# Tuning an antibody Fv against Fis

The target is the DNA-binding protein Fis from Buchnera aphidicola subsp. Schizaphis graminum: MSEESMDTGFLVINTKDKQDKTVKKPLRILIKKSLENYFLHLDKSQCVSNLYQLVLSELEQPLLDIIMQHTRGNQTRAASIMGINRSTLRKKLKRYGMN

The starting binder is an antibody Fv, made of VH and VL: VH: EVQLVESGGGLVQPGGSLRLSCAASGFTISDNDMNWVRQAPGKGLEWVGEILSGTNSYTTHYAESVKGRFTISRDDSKNSLYLQMNSLKTEDTAVYYCARIDEVITNGLYYDLGFDPWGQGTTVTVSS VL: DIVMTQTPLSLSVTPGQPASISCKSSQSLSYKKWPDLLNWVLQKPGQSPQRLIYEASTRASGVPDRFSGSGSGTDFTLKISRVEAEDVGVYYCMQGRDLPTFGQGTKLEIK

This is the structural model for those sequences.
């Protein structure tokens, strides 16, 4: 039995290290690194606003896409899997043009 | 054989209450979303509501015409589905069917193949 | 709620002749490359409803090949190539995109 069979994690993805070796990292760590890089490379003339929605949309879009594909367009089932009500699902789908 | 049998129908006065049962045989309902559908005399089919499986936390949904008055429940250990009807109105007069959503998950995709099986129906008459 | 509208509401057909039933939805039942989420249900006289077609065009087990479903988006059709006496009953379309809703039904009779 390996540690991978006892994975306790959230969404865990494989990435490459500096030697092109595959390693597992929690998705939350990759998101944190992306945000660190985002702030590190900001131009001094740029304003940062609405960052919450920017980050949320990066998560919501693939989540909605994959769940809607899994249910083959069944919105009631998709909302159930996401743990949100159907009206909330429809609003999110419309926001991202996925309806 | 896969079968659903409703019971508990009868005559009741407006404002009254009635509890319907649906017993499943030939399959276990624990993995299936279950539904109630009704048919008023001489009229078409009308979806009443659903209760999802335990995998989906037994979430319920109702048609607007019955919301707040009807409650769907299930007892997977008894392989049974229930419909509690309160504050009954004459327009609730109908034959009530239970139905299973025929569901398959394969290759990472969820398939809803429609309602199969349907029960035989139980008649509810609401009149003074 | 998605409204399902059937036409005609009543149909009288000579045995051996074709029949066609239309179903229109108030919203698209399509999602990407997947089959449209449209079902056809038959209720024979004195019987419970029974599944006929799912995913717009796939016949349920035991359904004769004289029944065929077609259409996409908001416009769907059920065809019976040669009506037989056992085909009498009421035909309903039902959508599976959201909480189920049925068409009004089309009564098929033999004349």
């Amino acid at each position: 039995m390996s540690e991978e069979s006892m994975d306790t994690g959230f969404l865990v993805i494989n990435t490459k290290d500096k030697q092109d070796k595959t390693v597992k990292k929690p998705l939350r760590i990759l998101i944190k690194k992306s945000l660190e890089n985002y702030f590190l490379h900001l131009d001094k003339s740029q304003c940062v606003s609405n960052l919450y929605q920017l980050v949320l949309s990066e998560l919501e879009q693939p989540l909605l896409d994959i769940i809607m594909q899994h249910t083959r367009g069944n919105q009631t089932r998709a909302a159930s899997i996401m743990g949100i009500n159907r009206s909330t699902l429809r609003k999110k789908l419309k926001r991202y043009g996925m309806n | 054989e896969v079968q659903l049998v409703e019971s508990g129908g009868g005559l009741v006065q407006p404002g009254g209450s009635l509890r319907l049962s649906c017993a499943a045989s030939g399959f276990t309902i624990s993995d299936n979303d279950m539904n109630w559908v009704r048919q008023a005399p001489g009229k078409g089919l009308e979806w009443v509501g659903e209760i999802l499986s335990g995998t989906n936390s037994y979430t319920t949904h109702y048609a607007e015409s019955v919301k707040g008055r009807f409650t769907i429940s299930r007892d997977d250990s008894k392989n049974s589905l229930y419909l509690q009807m309160n504050s009954l109105k004459t327009e609730d007069t109908a034959v009530y069917y239970c139905a299973r959503i025929d569901e398959v998950i394969t290759n990472g995709l969820y398939y809803d193949l429609g309602f199969d099986p349907w029960g035989q129906g139980t008649t509810v008459t609401v009149s003074s | 709620d998605i409204v399902m509208t059937q036409t005609p509401l009543s149909l009288s057909v000579t045995p051996g002749q074709p029949a066609s039933i239309s179903c229109k939805s108030s919203q698209s039942l399509s999602y990407k490359k997947w089959p449209d989420l449209l079902n056809w249900v038959l209720q024979k006289p004195g019987q419970s409803p029974q599944r006929l077609i799912y995913e717009a065009s796939t016949r349920a087990s035991g359904v004769p090949d004289r029944f065929s479903g077609s259409g996409s988006g908001t416009d769907f059709t059920l065809k019976i190539s040669r009506v037989e006496a056992e085909d009498v009953g009421v035909y309903y379309c039902m959508q599976g995109r959201d909480l189920p809703t049925f068409g009004q039904g089309t009564k098929l009779e033999i004349k």

The site lies toward the C-terminus of Fis. It includes a helical stretch carrying D65 and M68 to T71, a loop from R72 to N74, and further helical surface with Q75, T76, R77, S80, I81, R86 and R90.

Binder residues are marked VH or VL, and unmarked residues belong to Fis. Numbering is sequential along each chain, without an antibody scheme. All structures and binding outcomes here are in silico predictions, not measurements.

## 1. VL W34Y/R97K

Problem: What do two conservative substitutions, VL W34Y/R97K in CDR-L1 and CDR-L3, do for the starting design?

Solution: The pair is predicted to be beneficial and becomes the current lead. The start has no reliable placement on Fis. Now VL Y34 rests against R72, while VL K97 lies against Q75 and shares a main-chain hydrogen bond with it. Neither substitution can be credited separately.

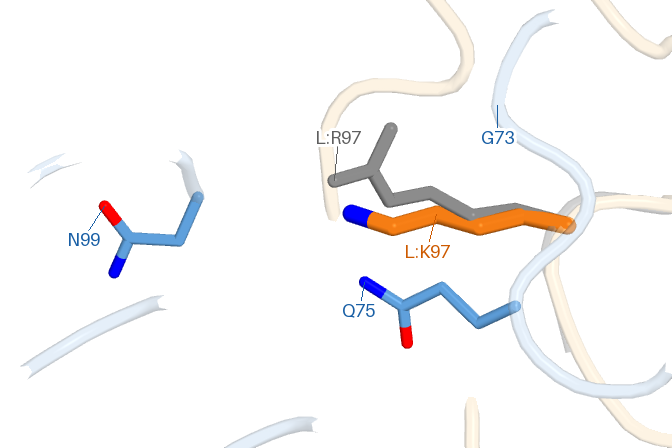
VL R97K near Fis G73, Q75 and N99, with the old side chain gray, the new one orange and target residues blue. Dashes in these pictures mark polar contacts in a single prediction; some don't hold up in repeat predictions, and the text doesn't count them.

## 2. VH Y110E and VL K97L

Problem: How does the design respond to VH Y110E in CDR-H3 together with VL K97L?

Solution: The predicted loss is large, and both are dropped. In the current lead, VH Y110 nestles against H70, T71 and R77, and its backbone hydrogen-bonds to H70 and R72; VL K97 holds Q75. The variant cannot be placed with confidence. Trading a broad aromatic ring for a carboxylate is a plausible cause, though the VL change may contribute.

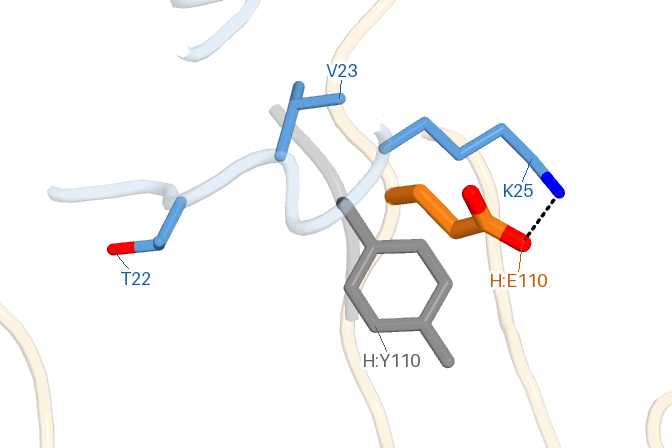
VH Y110E, with the old binder laid onto the new pose beside Fis T22, V23 and K25.

## 3. VH G54K/T55S

Problem: Does VH G54K/T55S, which adds a positive charge to CDR-H2, make a difference?

Solution: It is predicted to be neutral, so the current lead stays. Neither position keeps a stable contact with Fis, before or after. Elsewhere, gains at S80 and Q69 may offset losses at N74 and T76.

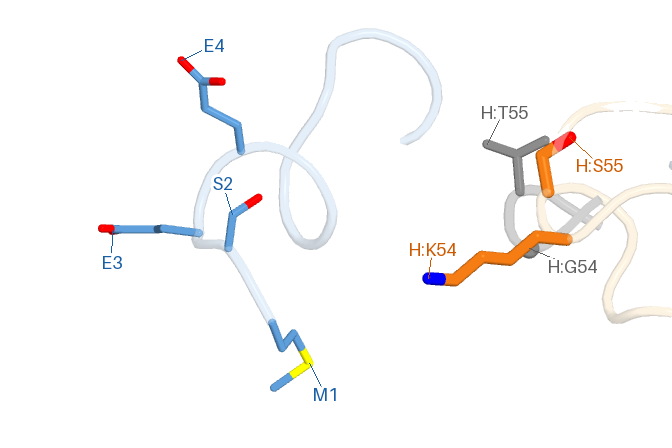
VH G54K/T55S with Fis M1, S2, E3 and E4.

## 4. VH L109Q

Problem: What happens when VH L109Q puts a polar amide in place of a CDR-H3 leucine?

Solution: The substitution is predicted to be tolerated, with no gain, and is not kept. Leucine touches H70 and R72. Glutamine gives up H70 but adds a hydrogen bond to R72, apparently an even trade.

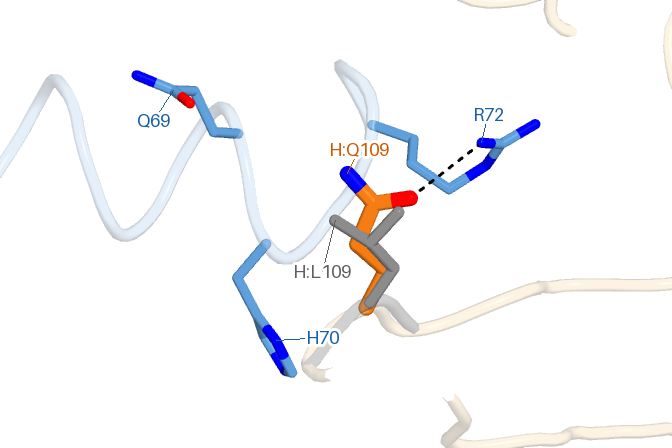
VH L109Q beside Fis Q69, H70 and R72.

## 5. VH N56L and VL Y34W/K97R

Problem: What if VH N56L in CDR-H2 accompanies VL Y34W/K97R, which restores the starting VL?

Solution: The result scores level with the current lead, which stays. VL W34 and VL R97 make the same contacts as the residues they replace. VH N56 only grazes Fis, whereas leucine settles against S80 and I81. This variant differs from the start by VH N56L alone yet matches an improved design, suggesting that the leucine helps.

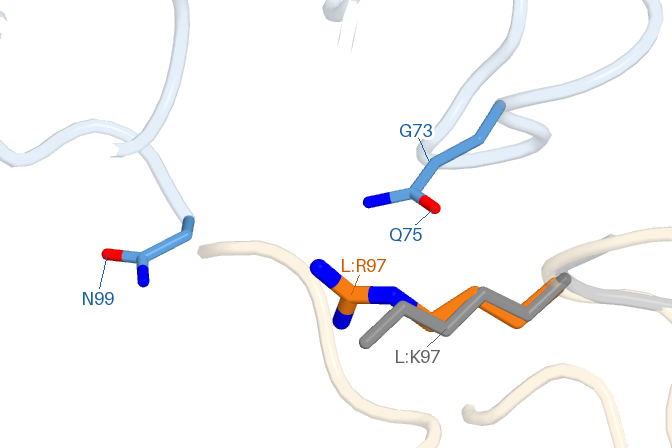
VL K97R near Fis G73, Q75 and N99.

## 6. VH G54K/L109K

Problem: How do two lysines, VH G54K/L109K, fare in CDR-H2 and CDR-H3?

Solution: They bring a predicted gain and are carried forward. VH K54 merely brushes S2, while VH K109 keeps leucine's contacts with H70 and R72, presumably through its hydrocarbon stem. CDR-L1 changes more: VL K32 exchanges a salt bridge with D65 for contact with Q69, and VL Y34 gains packing and a hydrogen bond there. The benefit may therefore be indirect.

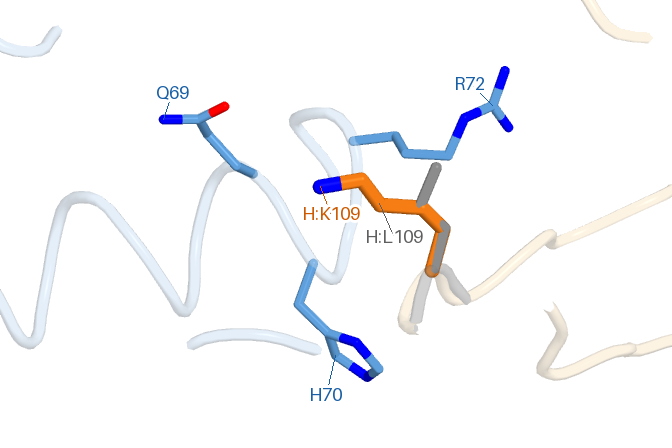
VH L109K beside Fis Q69, H70 and R72.

## 7. VH T55S/N56L and VL G96S

Problem: What comes of combining VH T55S/N56L with VL G96S in CDR-L3?

Solution: The trio is predicted to be advantageous and joins the current lead. VH position 56 trades a hydrogen bond to S80 for packing against R77 and I81. VH S55 comes just within reach of R77, and VL S96, like the glycine, only skims N74. Given step 5, the likeliest contributor is leucine meeting nonpolar surface, though this step does not isolate it.

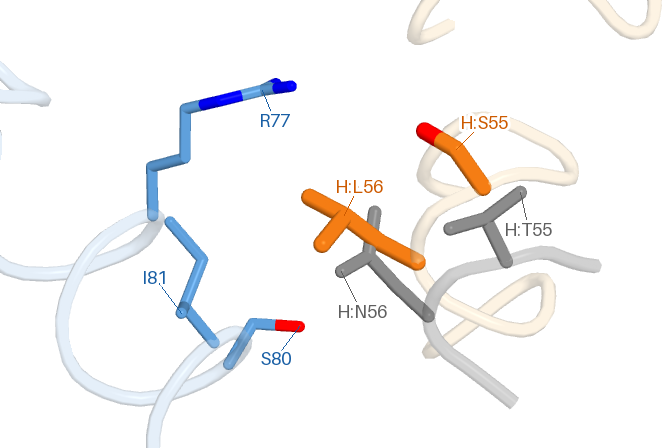
VH T55S/N56L with Fis R77, S80 and I81.

## 8. VH L52M/K109L

Problem: Where does VH L52M/K109L, with methionine in CDR-H2 and leucine back in CDR-H3, leave the design?

Solution: It scores slightly below the current lead and is set aside. VH M52 meets S80 more fully than leucine does, and VH L109 retains lysine's contacts with Q69 and R72. However, CDR-L1 loses contacts with Q69, which may outweigh its restored salt bridge to D65.

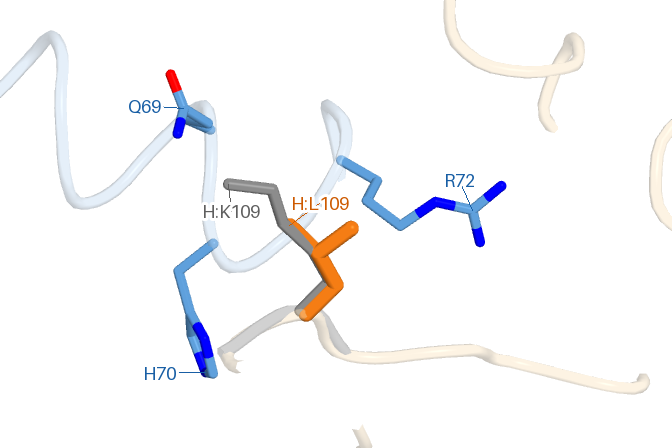
VH K109L beside Fis Q69, H70 and R72.

## 9. VL P100R

Problem: What is the effect of VL P100R, which replaces a rigid CDR-L3 proline with arginine?

Solution: This variant scores above the current lead and replaces it. Neither residue has a lasting contact with Fis. Elsewhere, framework residue VH H61 now touches T76, and VL D98 loses its hydrogen bond there. Removing proline may let the loop relax, but the contacts do not clearly explain the gain.

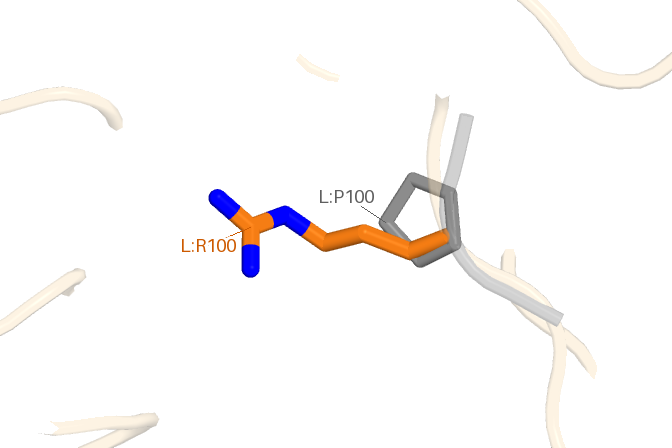
VL P100R, with no Fis residue close enough to be drawn.

## 10. VH K109R/Y111S

Problem: How does CDR-H3 take VH K109R/Y111S, which keeps a charge and removes a ring?

Solution: The pair is predicted to be deleterious and is discarded. VH R109 keeps lysine's contact with R72 and adds Q69. VH S111 hydrogen-bonds to R72 where tyrosine lies against it. That bond may be a poor replacement for an aromatic face, although the new arginine could share the blame.

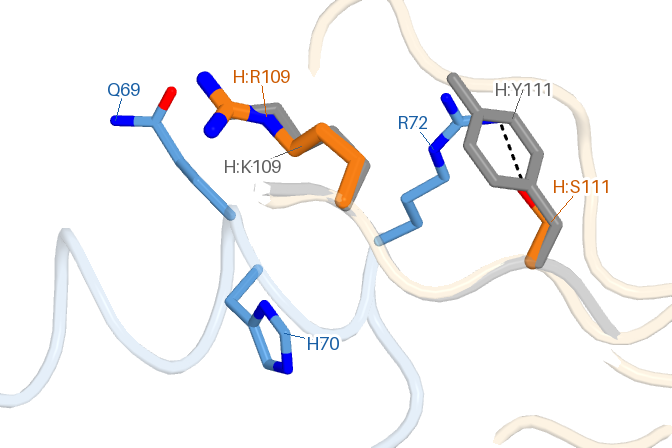
VH K109R/Y111S near Fis Q69, H70 and R72.

## 11. VH K109Q and VL E55Q/L99A

Problem: What follows from VH K109Q plus VL E55Q/L99A, in CDR-L2 and CDR-L3?

Solution: A large predicted loss follows, and none is kept. The salt bridge from VL E55 to R72 disappears. VL A99 preserves the backbone hydrogen bond to T76 but lacks leucine's contact with R86. VH Q109 stays against R72 and adds a hydrogen bond, while VH E103 loses its salt bridge with R77. The broken charge pairs probably matter most.

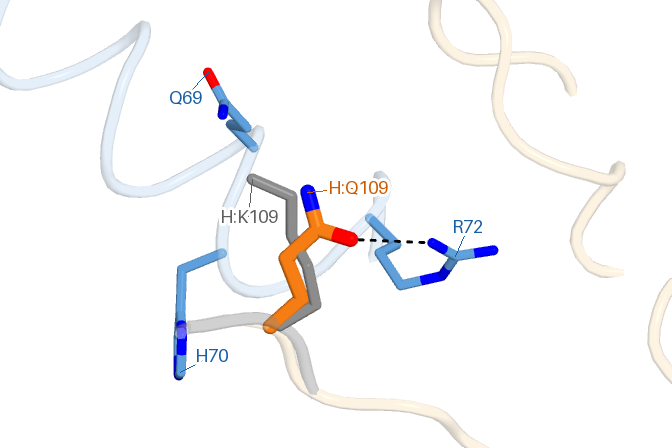
VH K109Q beside Fis Q69, H70 and R72.

## 12. VH N107D/K109L

Problem: What does shifting CDR-H3 toward negative charge with VH N107D/K109L do?

Solution: It is predicted to be damaging, so the current lead stands. VH position 107 has no steady partner as either residue, and VH L109 touches R72 as lysine does. As in step 8, VL Y31, VL K32 and VL Y34 lose interactions with Q69, hinting that VH K109 supports their arrangement.

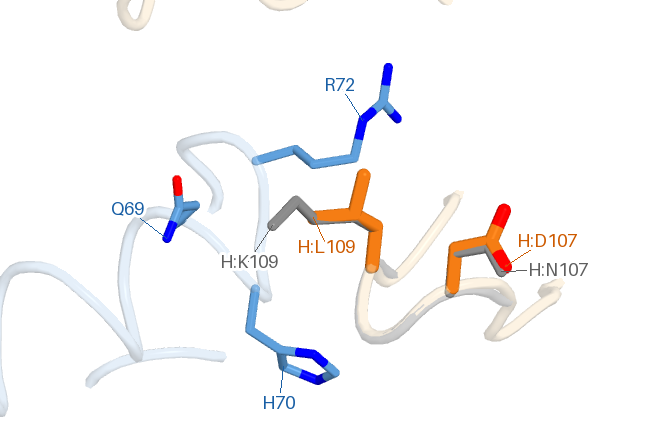
VH N107D/K109L near Fis Q69, H70 and R72.

## 13. VH E103Q and VL L37Y

Problem: How does neutralizing a CDR-H3 acid, VH E103Q, combine with enlarging a CDR-L1 residue, VL L37Y?

Solution: The variant scores far below the current lead and is dropped. VH E103 forms a salt bridge with R77, which glutamine scarcely reaches. VL Y37 keeps leucine's contacts with G73 and N74, adding R72 and a hydrogen bond to the T71 backbone, but its loop loses contacts with Q69. The missing charge, crowding by the ring, or both could be responsible.

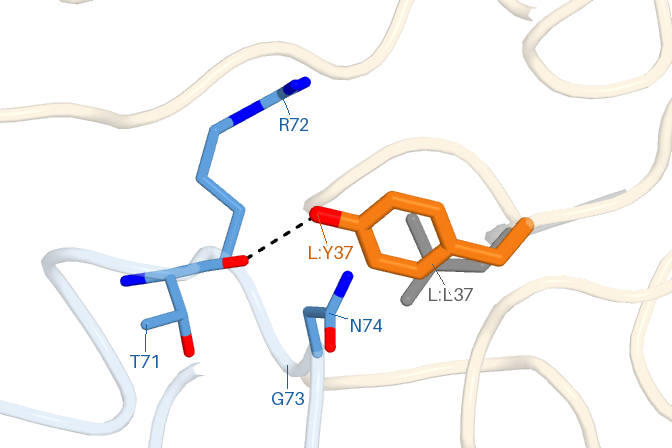
VL L37Y with Fis T71, R72, G73 and N74.

## 14. VH L56N and VL K97I

Problem: What if VH L56N makes CDR-H2 more polar while VL K97I makes CDR-L3 less so?

Solution: The outcome is a predicted loss, and neither is retained. Leucine's packing against R77 and I81 dwindles to glancing contact with VH N56, consistent with steps 5 and 7. VL I97 makes main-chain hydrogen bonds to Q75 and now T76, but lacks lysine's packing against Q75. Lost packing at either position may explain the decline.

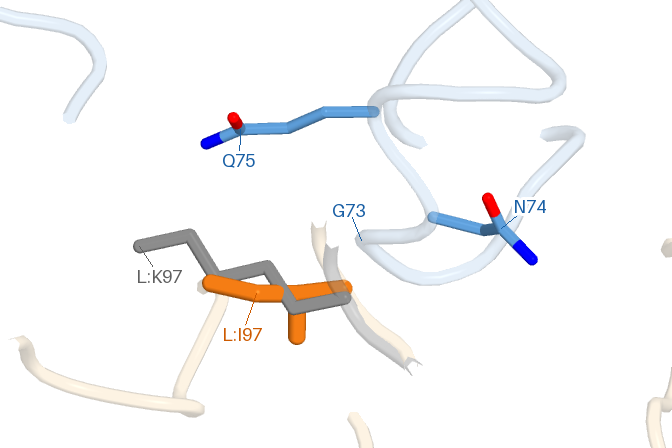
VL K97I near Fis G73, N74 and Q75.

## 15. VL E55Y

Problem: How does an aromatic ring compare with an acid in CDR-L2, through VL E55Y?

Solution: It is predicted to be deleterious, leaving the current lead unchanged. Glutamate forms a salt bridge with R72, whereas tyrosine makes only marginal contact. As a lone substitution, this is the cleanest evidence that the charge pair matters.

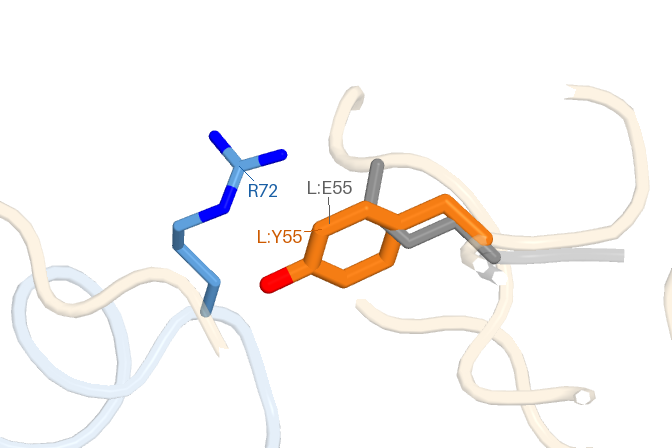
VL E55Y beside Fis R72.

## What Fis wants from a binder

The best design overall comes from step 9: VH: EVQLVESGGGLVQPGGSLRLSCAASGFTISDNDMNWVRQAPGKGLEWVGEILSKSLSYTTHYAESVKGRFTISRDDSKNSLYLQMNSLKTEDTAVYYCARIDEVITNGKYYDLGFDPWGQGTTVTVSS VL: DIVMTQTPLSLSVTPGQPASISCKSSQSLSYKKYPDLLNWVLQKPGQSPQRLIYEASTRASGVPDRFSGSGSGTDFTLKISRVEAEDVGVYYCMQSKDLRTFGQGTKLEIK

It carries VH G54K/T55S/N56L/L109K and VL W34Y/G96S/R97K/P100R. It scores far above the start, with moderate confidence in its predicted interface.

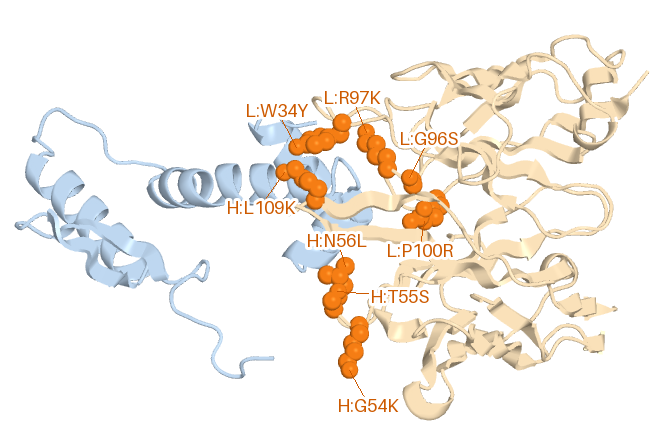
The final complex, with Fis pale blue, the binder pale orange and side chains that differ from the start as orange spheres.

The predictions favor acids that meet this site's arginines directly: VL E55 for R72, and VH E103 for R77. VH D33 also pairs with R77, and VL D98 with R86 and R90, although neither is varied here.

Around those charges, they favor aromatic packing, with VH Y110 against H70 and R77, and VH Y111 and VL Y34 against R72. Leucine appears to suit VH position 56, beside I81. Lysine is preferred at VH position 109, perhaps because it helps CDR-L1 engage Q69. VL K97 and VL L99 supply backbone hydrogen bonds to Q75 and T76, along with packing.

The changes to avoid, mostly judged in combination, are neutralizing the paired acids, removing the rings of VH Y110 and VH Y111, and loosening CDR-L1 from Q69. In these predictions, extra hydrogen bonds do not make up for a lost salt bridge to R72 or R77.